Editing an antibody against Psb28

A phenylalanine on a strand, just ahead of a loop rich in glycine and aspartate, marks this site on the cyanobacterial photosystem II protein Psb28. Binding is judged here from predicted structures, so both models and outcomes are computed, not measured.

Target: MSEIKPKIEFLNGVEEQLSNVKLRQGKESGLRNIVLVFDHLNAINLMNSFTKGTKGTLQLTDSEGKIAVTPSSIKVRFGGDDGDDLEGVTCQIDIDQEEQWERMMRFLHRYADANGMAYQEK

Starting antibody Fv: VH: QVQLQQSAAELARPGASVKMSCKASGYTFTKRYLHWVKQRPGQGLEWIGYILGENGRTEYNQNFKDKTTLTADKSSSTAYMQLNSLTSEDSAVYYCARENGLWVIAYWGQGTLVTVSA VL: DIVLTQSPASLAVSLGQRATISCRASESIQPNPGTILNWFQQTPGQPPKLLIYGTDNLYSGVPARFSGSGSGTDFSLNIHPMEEDDTAMYFCQQVTPYTVTFGGGTKLEIK

A model of the two together, with the target as the first chain:
Amino acid sequence: MSEIKPKIEFLNGVEEQLSNVKLRQGKESGLRNIVLVFDHLNAINLMNSFTKGTKGTLQLTDSEGKIAVTPSSIKVRFGGDDGDDLEGVTCQIDIDQEEQWERMMRFLHRYADANGMAYQEK
Amino acid sequence: QVQLQQSAAELARPGASVKMSCKASGYTFTKRYLHWVKQRPGQGLEWIGYILGENGRTEYNQNFKDKTTLTADKSSSTAYMQLNSLTSEDSAVYYCARENGLWVIAYWGQGTLVTVSA
Amino acid sequence: DIVLTQSPASLAVSLGQRATISCRASESIQPNPGTILNWFQQTPGQPPKLLIYGTDNLYSGVPARFSGSGSGTDFSLNIHPMEEDDTAMYFCQQVTPYTVTFGGGTKLEIK
């Protein structure tokens, strides 16, 4: 049994809990992408260094090792009466190489198994 | 309610230094970035830098790196900006502003006017 | 640094009509997301007020007559219908991994 639980980090040492995953493919481009959805983000207060002053790489770690990816999009939504409540963050990753796609699918399956998640985009 | 109360207007001579304050209330001061922004009359807005109240970590716009020093006092929930070696180009309103996250800057202080005259 | 050029520098619009303010970046701003282009309103004597974040998200308490759009290098703020309270300066702001800049501003007035 692998002893390494899959984890997702925007900042080293700050684990995030994935809330949902969307798997998509562009009709014309054929370009596949993965949308990671976080209803809460532990690193939200420190994300400035991720989006400004760094390359903005997301770290995904499992038993096969680490994947470092640069999101093509990070979107935030705020709500609540004063607009101060974080409603969610979405992170899009574009993948144009089959080997990268397959590696990401292995990671996501392991993550889903470890966290009791099910894929919805079939 | 998030509030940022800035210190009173400053009148200074060229070559002097001024230090202004921004007192935060209505949120956990240590958990949010606080930004500083300059606005000269008839000119746009310039981002100066930010500070995180938890540990005093700062980041500066390169153009302000040698002009400004950002500090914070956790016990009083107050951030400070010092301007050094003042010139007439430093005459401006300086705002502190609190970020909601991911560069969404929604809460602004009332501004501190600095006037540099000989 | 990425230069944001706003146009027009000054705009007068009749009550009830549409006002459109453009913000053009000197380099493409992450082509897929609008999450790093924000819009602010500033009335004389007041601090800036956030209107739109992430290109097209309306901030809490901002009237629905404000909207934002764009991608790449070209972004717009729309106000329809124009009301008296909308007389102000308007600024765009971009954030990229390496720079944070504001546009030079657009003065909007009632015609």

Numbering runs sequentially along each chain. Antibody residues are marked VH or VL, and unmarked residues belong to the target. Each mutant is made from the running best, initially the starting design, and compared with it.

1. What does VH R98F with VL P33V+P97Y do? VH R98 forms a salt bridge with D84, while VL P33 grazes I74 and VL P97 grazes T51, K52 and G53. Result: The mutant badly underperforms in silico and cannot be placed reliably. Losing the positive charge opposite D84 may contribute.

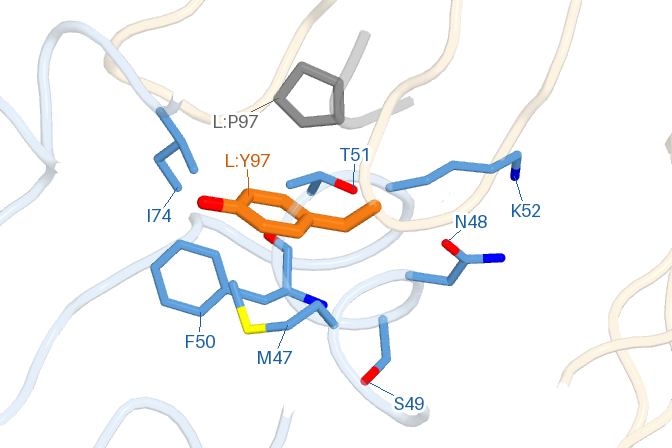
VL P97Y overlaid on the earlier pose near T51 and K52, with the old side chain gray, the new one orange and target residues blue. Dashes in these pictures mark polar contacts in a single prediction; the text goes by what most predictions agree on, which may be fewer bonds.

2. How does VL Y53I+Y59I+S60D fare? Framework residue VL Y53 lies against V76, R77 and F78. It hydrogen-bonds to the backbone of F78, as VL Y59 does to that of D82 and VL S60 to that of D81. Result: The modelled interface deteriorates sharply, leaving no trustworthy pose. Isoleucine lacks tyrosine's ring and hydroxyl, and the acidic loop may repel the added aspartate.

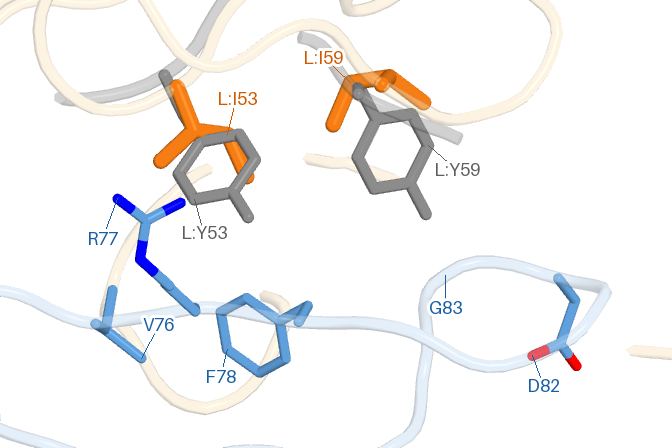
VL Y53I+Y59I overlaid on the earlier pose beside F78 and D82.

3. What follows from VH W103F with VL T35S+V100A? VH W103 hydrogen-bonds to N48 and rests against it and K52; neither VL residue makes lasting contact. Result: It comes out behind in the prediction. VH F103 still touches N48 but loses K52 and the hydrogen bond, plausibly because phenylalanine is smaller and has no ring NH.

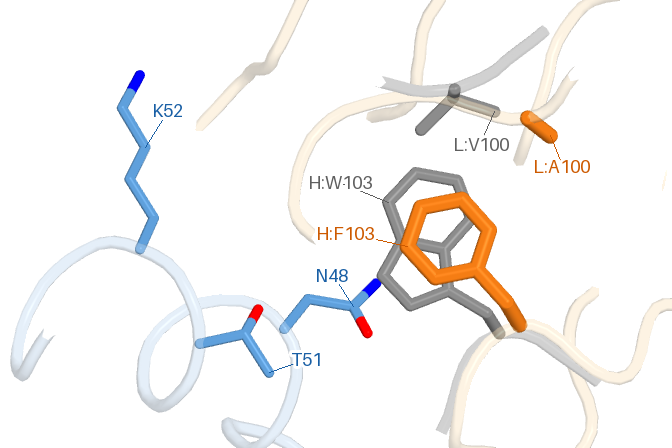
VH W103F and VL V100A with N48, T51 and K52.

4. What about VH K31H+Y50E with VL Y59R? VH K31 brushes N45, VH Y50 leans on N48, and VL Y59 engages D82 and G83. Result: The prediction puts it far behind, with no dependable pose. Removing the tyrosines may cost more than an arginine near the acidic loop can repay.

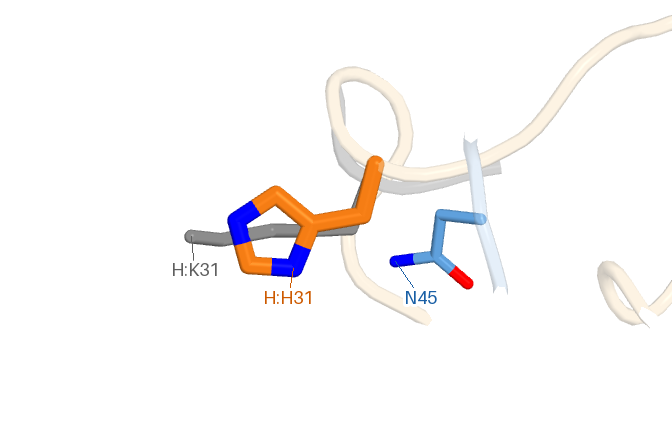
VH K31H overlaid on the earlier pose near N45.

5. Where does VH Y33L+Y50S with VL S60L lead? VH Y33 covers N45, L46 and N48, VH Y50 also meets N48, and VL S60 bonds to the D81 backbone. Result: In silico it underperforms by a wide margin. The pose shifts: VH L33 keeps only N48, VH S50 loses contact, and VL L60 trades the hydrogen bond for packing against D82 and G83. Reduced coverage around N48 may be responsible.

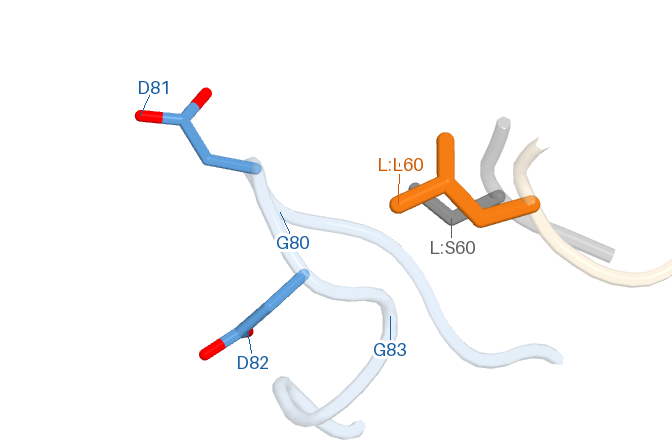
VL S60L beside the loop from G80 to G83.

6. What happens with VH E99Q+W103N and VL Y98Q? Both original VH residues hydrogen-bond to N48, and VL Y98 skims K52 and K55. Result: The modelled interface deteriorates severely, and placement is uncertain. Amides can still hydrogen-bond, but probably cannot replace the broad surface of tryptophan.

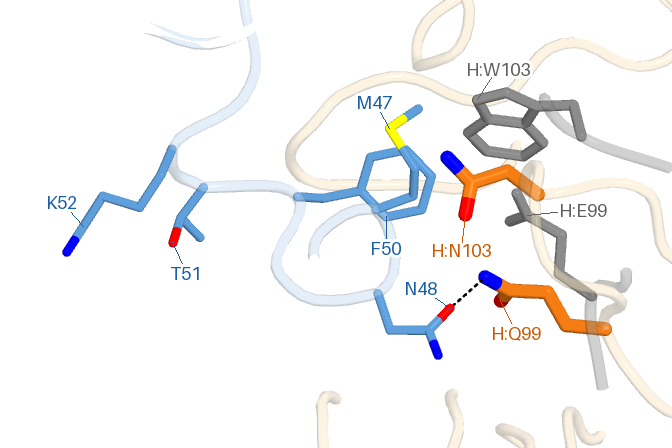
VH W103N+E99Q near N48 and K52.

7. How does VH L34M+L102Y with VL P33W compare? VH L34 has no steady contact, VH L102 nestles against I44, M47, V76 and V89, and VL P33 grazes I74. Result: It outperforms in silico and becomes the running best. VH Y102 meets M47, T51, I74 and V76, while VL W33 lies against F50, T51 and G56 and bonds backbone to backbone with I74. VH M34 stays off the target. The larger rings probably cover this partly hydrophobic surface better, though neither is tested alone.

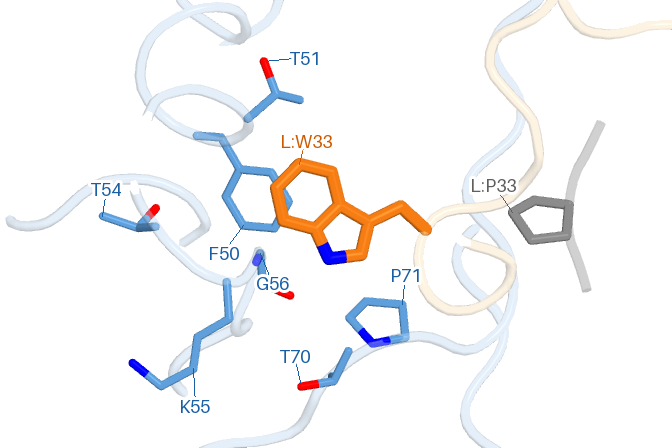
VL P33W near F50, T51 and G56, with the old binder overlaid on the new pose.

8. What does VH L52N+N100L+G101F bring? VH L52 brushes L46, VH N100 touches F78 and bonds to the G83 backbone, and VH G101 skims I44 and F78. Result: The mutant falls far behind in the prediction, without a credible pose. A phenyl ring may not fit where glycine sits, though any of the edits could matter.

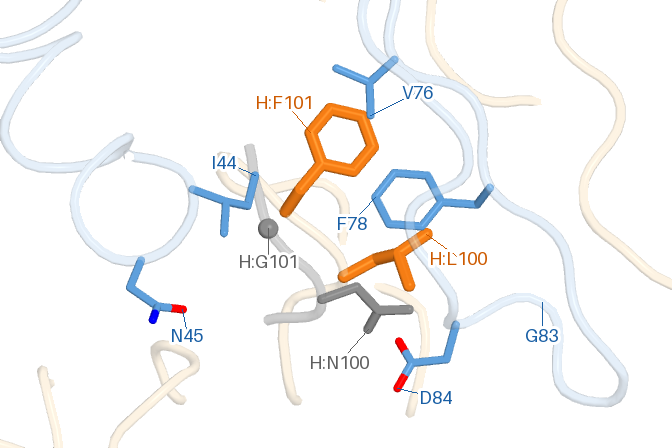
VH N100L+G101F near I44, F78 and G83.

9. And VH V104M with VL Y53V+P97N? VH V104 and VL Y53 both contact F78, and VL P97 lightly meets T51 through T54. Result: The modelled interface deteriorates. In a shifted pose, VH M104 reaches F78 and L86, VL V53 merely grazes V76, and VL N97 loses contact. VH R32 and VH R98 switch their salt bridges from D84 to D85. The lost tyrosine may have held the strand in register.

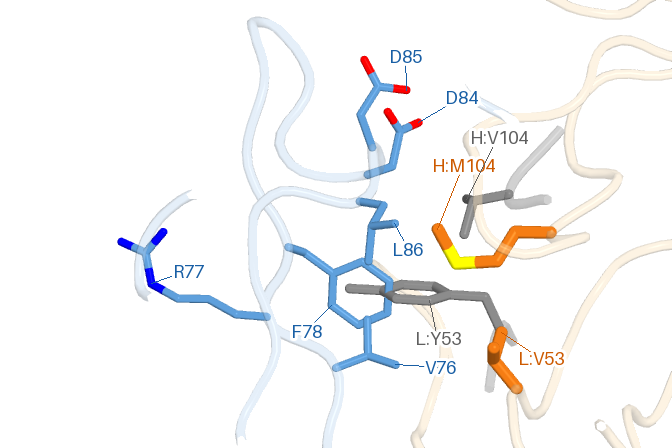
VH V104M and VL Y53V around V76, F78 and L86.

10. What comes of VH Y33I+Y102K with VL S60R? VH Y33 now touches L46 and N48, VH Y102 covers the patch around M47, and VL S60 bonds to the G80 backbone. Result: It underperforms heavily in silico, and no reliable pose emerges. Placing lysine's charge against a largely nonpolar patch is a likely cost.

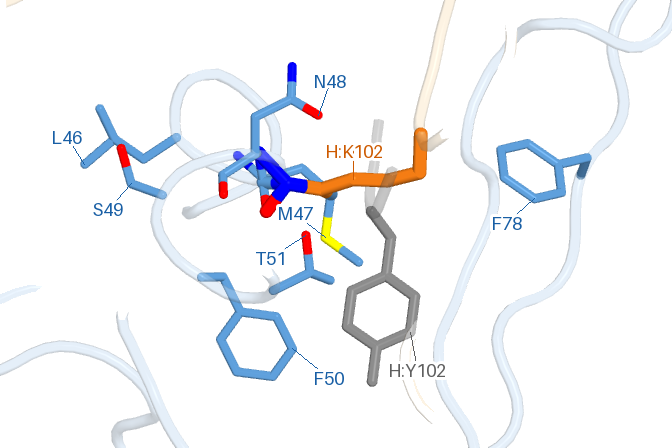
VH Y102K near M47 and T51.

11. How does VH K31R+Y33H with VL S60P do? The original residues respectively brush N45, contact L46 and N48, and bond to G80. Result: It comes out about level in the prediction, so the running best stands. VH R31 still brushes N45, VH H33 bonds to the N45 backbone and touches N48, and VL P60 rests on G79 and G83. These contacts may offset losses, including the VH W103 hydrogen bond to N48.

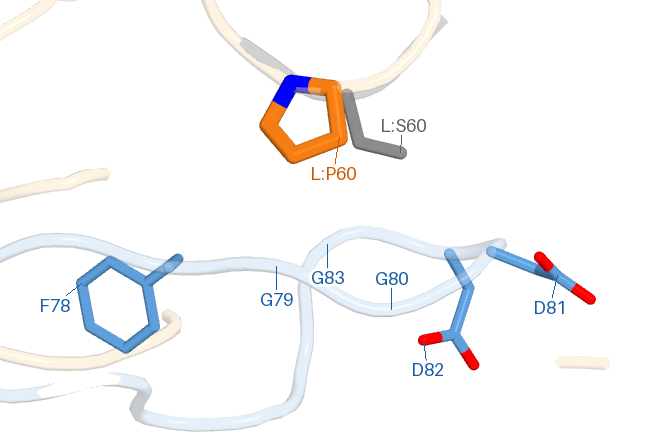
VL S60P beside G79, G80 and G83.

12. What is the effect of VH Y102H with VL P31L+Y98E? VH Y102 contacts M47, T51, I74 and V76, VL P31 has no steady partner, and VL Y98 skims G53 and T54. Result: The modelled interface deteriorates greatly, with no convincing placement. Histidine may be too small and polar for the patch, although the VL edits cloud that reading.

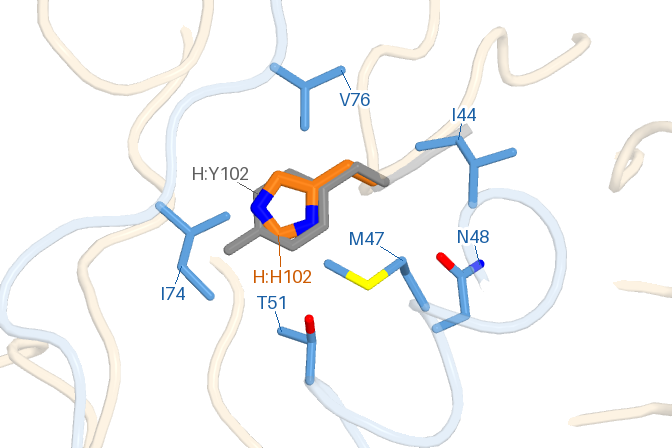
VH Y102H near M47, I74 and V76.

13. What about VH Y33Q with VL N32L+Y59D? VH Y33 meets L46 and N48, VL N32 touches T70, and VL Y59 engages D82 and G83. Result: This mutant comes out far behind in the prediction, its pose unresolved. An aspartate facing D82 may add repulsion to the loss of the tyrosine.

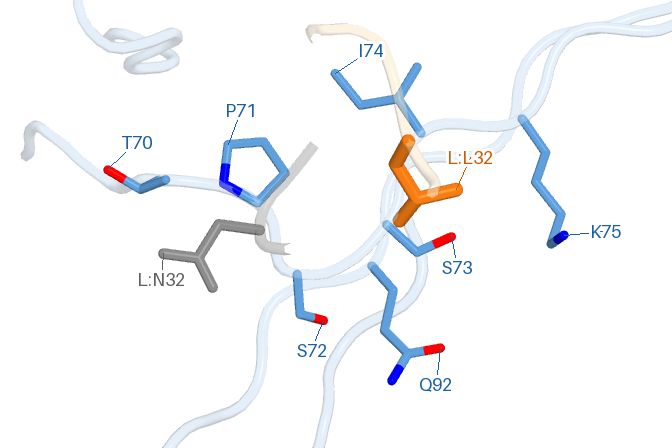
VL N32L overlaid on the earlier pose near T70, P71 and S72.

14. Where does VH Y33D+W103E with VL S60K land? VH Y33 touches L46 and N48, VH W103 hydrogen-bonds to N48 and T51, and VL S60 bonds to G80. Result: It underperforms markedly in silico. VH D33 forms a salt bridge with K52, VH E103 bonds to T51, and VL K60 bonds to the D81 backbone. However, both VH positions release N48, and VH R32 loses N45 and D84. The new polar contacts apparently cannot compensate.

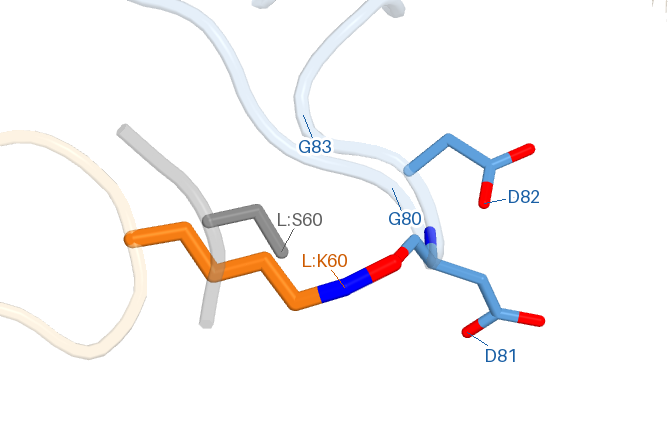
VL S60K beside D81 and G83.

15. What does VH Y33P+G101F+Y102S do? VH Y33 contacts L46 and N48, VH G101 skims I44 and F78, and VH Y102 covers M47 and its neighbours. Result: A steep deterioration of the modelled interface leaves no dependable pose. Serine probably leaves the hydrophobic patch uncovered, and phenylalanine may crowd the loop.

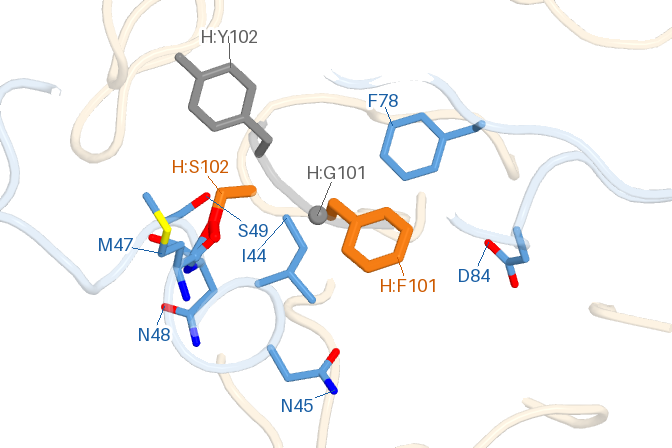
VH Y102S+G101F near I44, M47 and F78.

16. How does VH Y33P+L52N+N100L fare? VH Y33 touches L46 and N48, VH L52 brushes L46, and VH N100 meets F78 and bonds to the G83 backbone. Result: It comes out ahead in the prediction and becomes the running best. VH P33 rests on N45, VH N52 grazes N45 and L46, and VH L100 lies against F78 and D84. VH K31 replaces VH R32 in bridging to D84, and VL P31 gains a backbone bond with I74. Leucine may suit the ring of F78, but no edit is isolated. All three appeared in mutant 8 or 15 alongside VH G101F, which casts suspicion on that edit.

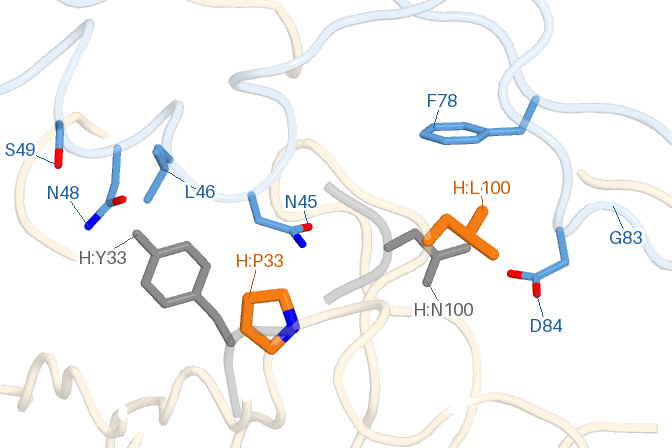
VH N100L+Y33P near N45, F78 and D84.

Mutant 16 is the overall best, carrying VH Y33P+L34M+L52N+N100L+L102Y and VL P33W. It far outperforms the start in silico, though its predicted interface is only moderately confident.

Final design: VH: QVQLQQSAAELARPGASVKMSCKASGYTFTKRPMHWVKQRPGQGLEWIGYINGENGRTEYNQNFKDKTTLTADKSSSTAYMQLNSLTSEDSAVYYCARELGYWVIAYWGQGTLVTVSA VL: DIVLTQSPASLAVSLGQRATISCRASESIQPNWGTILNWFQQTPGQPPKLLIYGTDNLYSGVPARFSGSGSGTDFSLNIHPMEEDDTAMYFCQQVTPYTVTFGGGTKLEIK

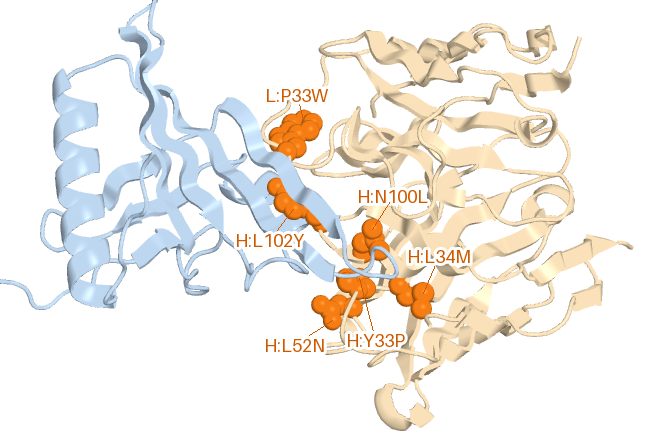
The final complex, with the target pale blue, the binder pale orange and side chains that differ from the start as orange spheres.

The predictions favor hydrophobic or aromatic cover at the centre of this site: VH Y102 on I44, M47, I74 and V76, VH W103 against N48, and VH L100, VH V104 and VL Y53 around F78. At the edges they favor complementary charge, with VH K31 and VH R98 facing D84 and VH E59 facing K52. VL Y53, VL Y59 and VH Y107 supply hydrogen bonds to the backbone at F78 and D82. VH 33 need not be aromatic, and VL W33, though carried forward, is not among the final model's main contacts.

With the caution that edits always come in groups, the predictions argue against bulk at VH 101, small or charged residues at VH 102 and VH 103, replacing VL Y53 or VL Y59, and acidic side chains facing the aspartate loop.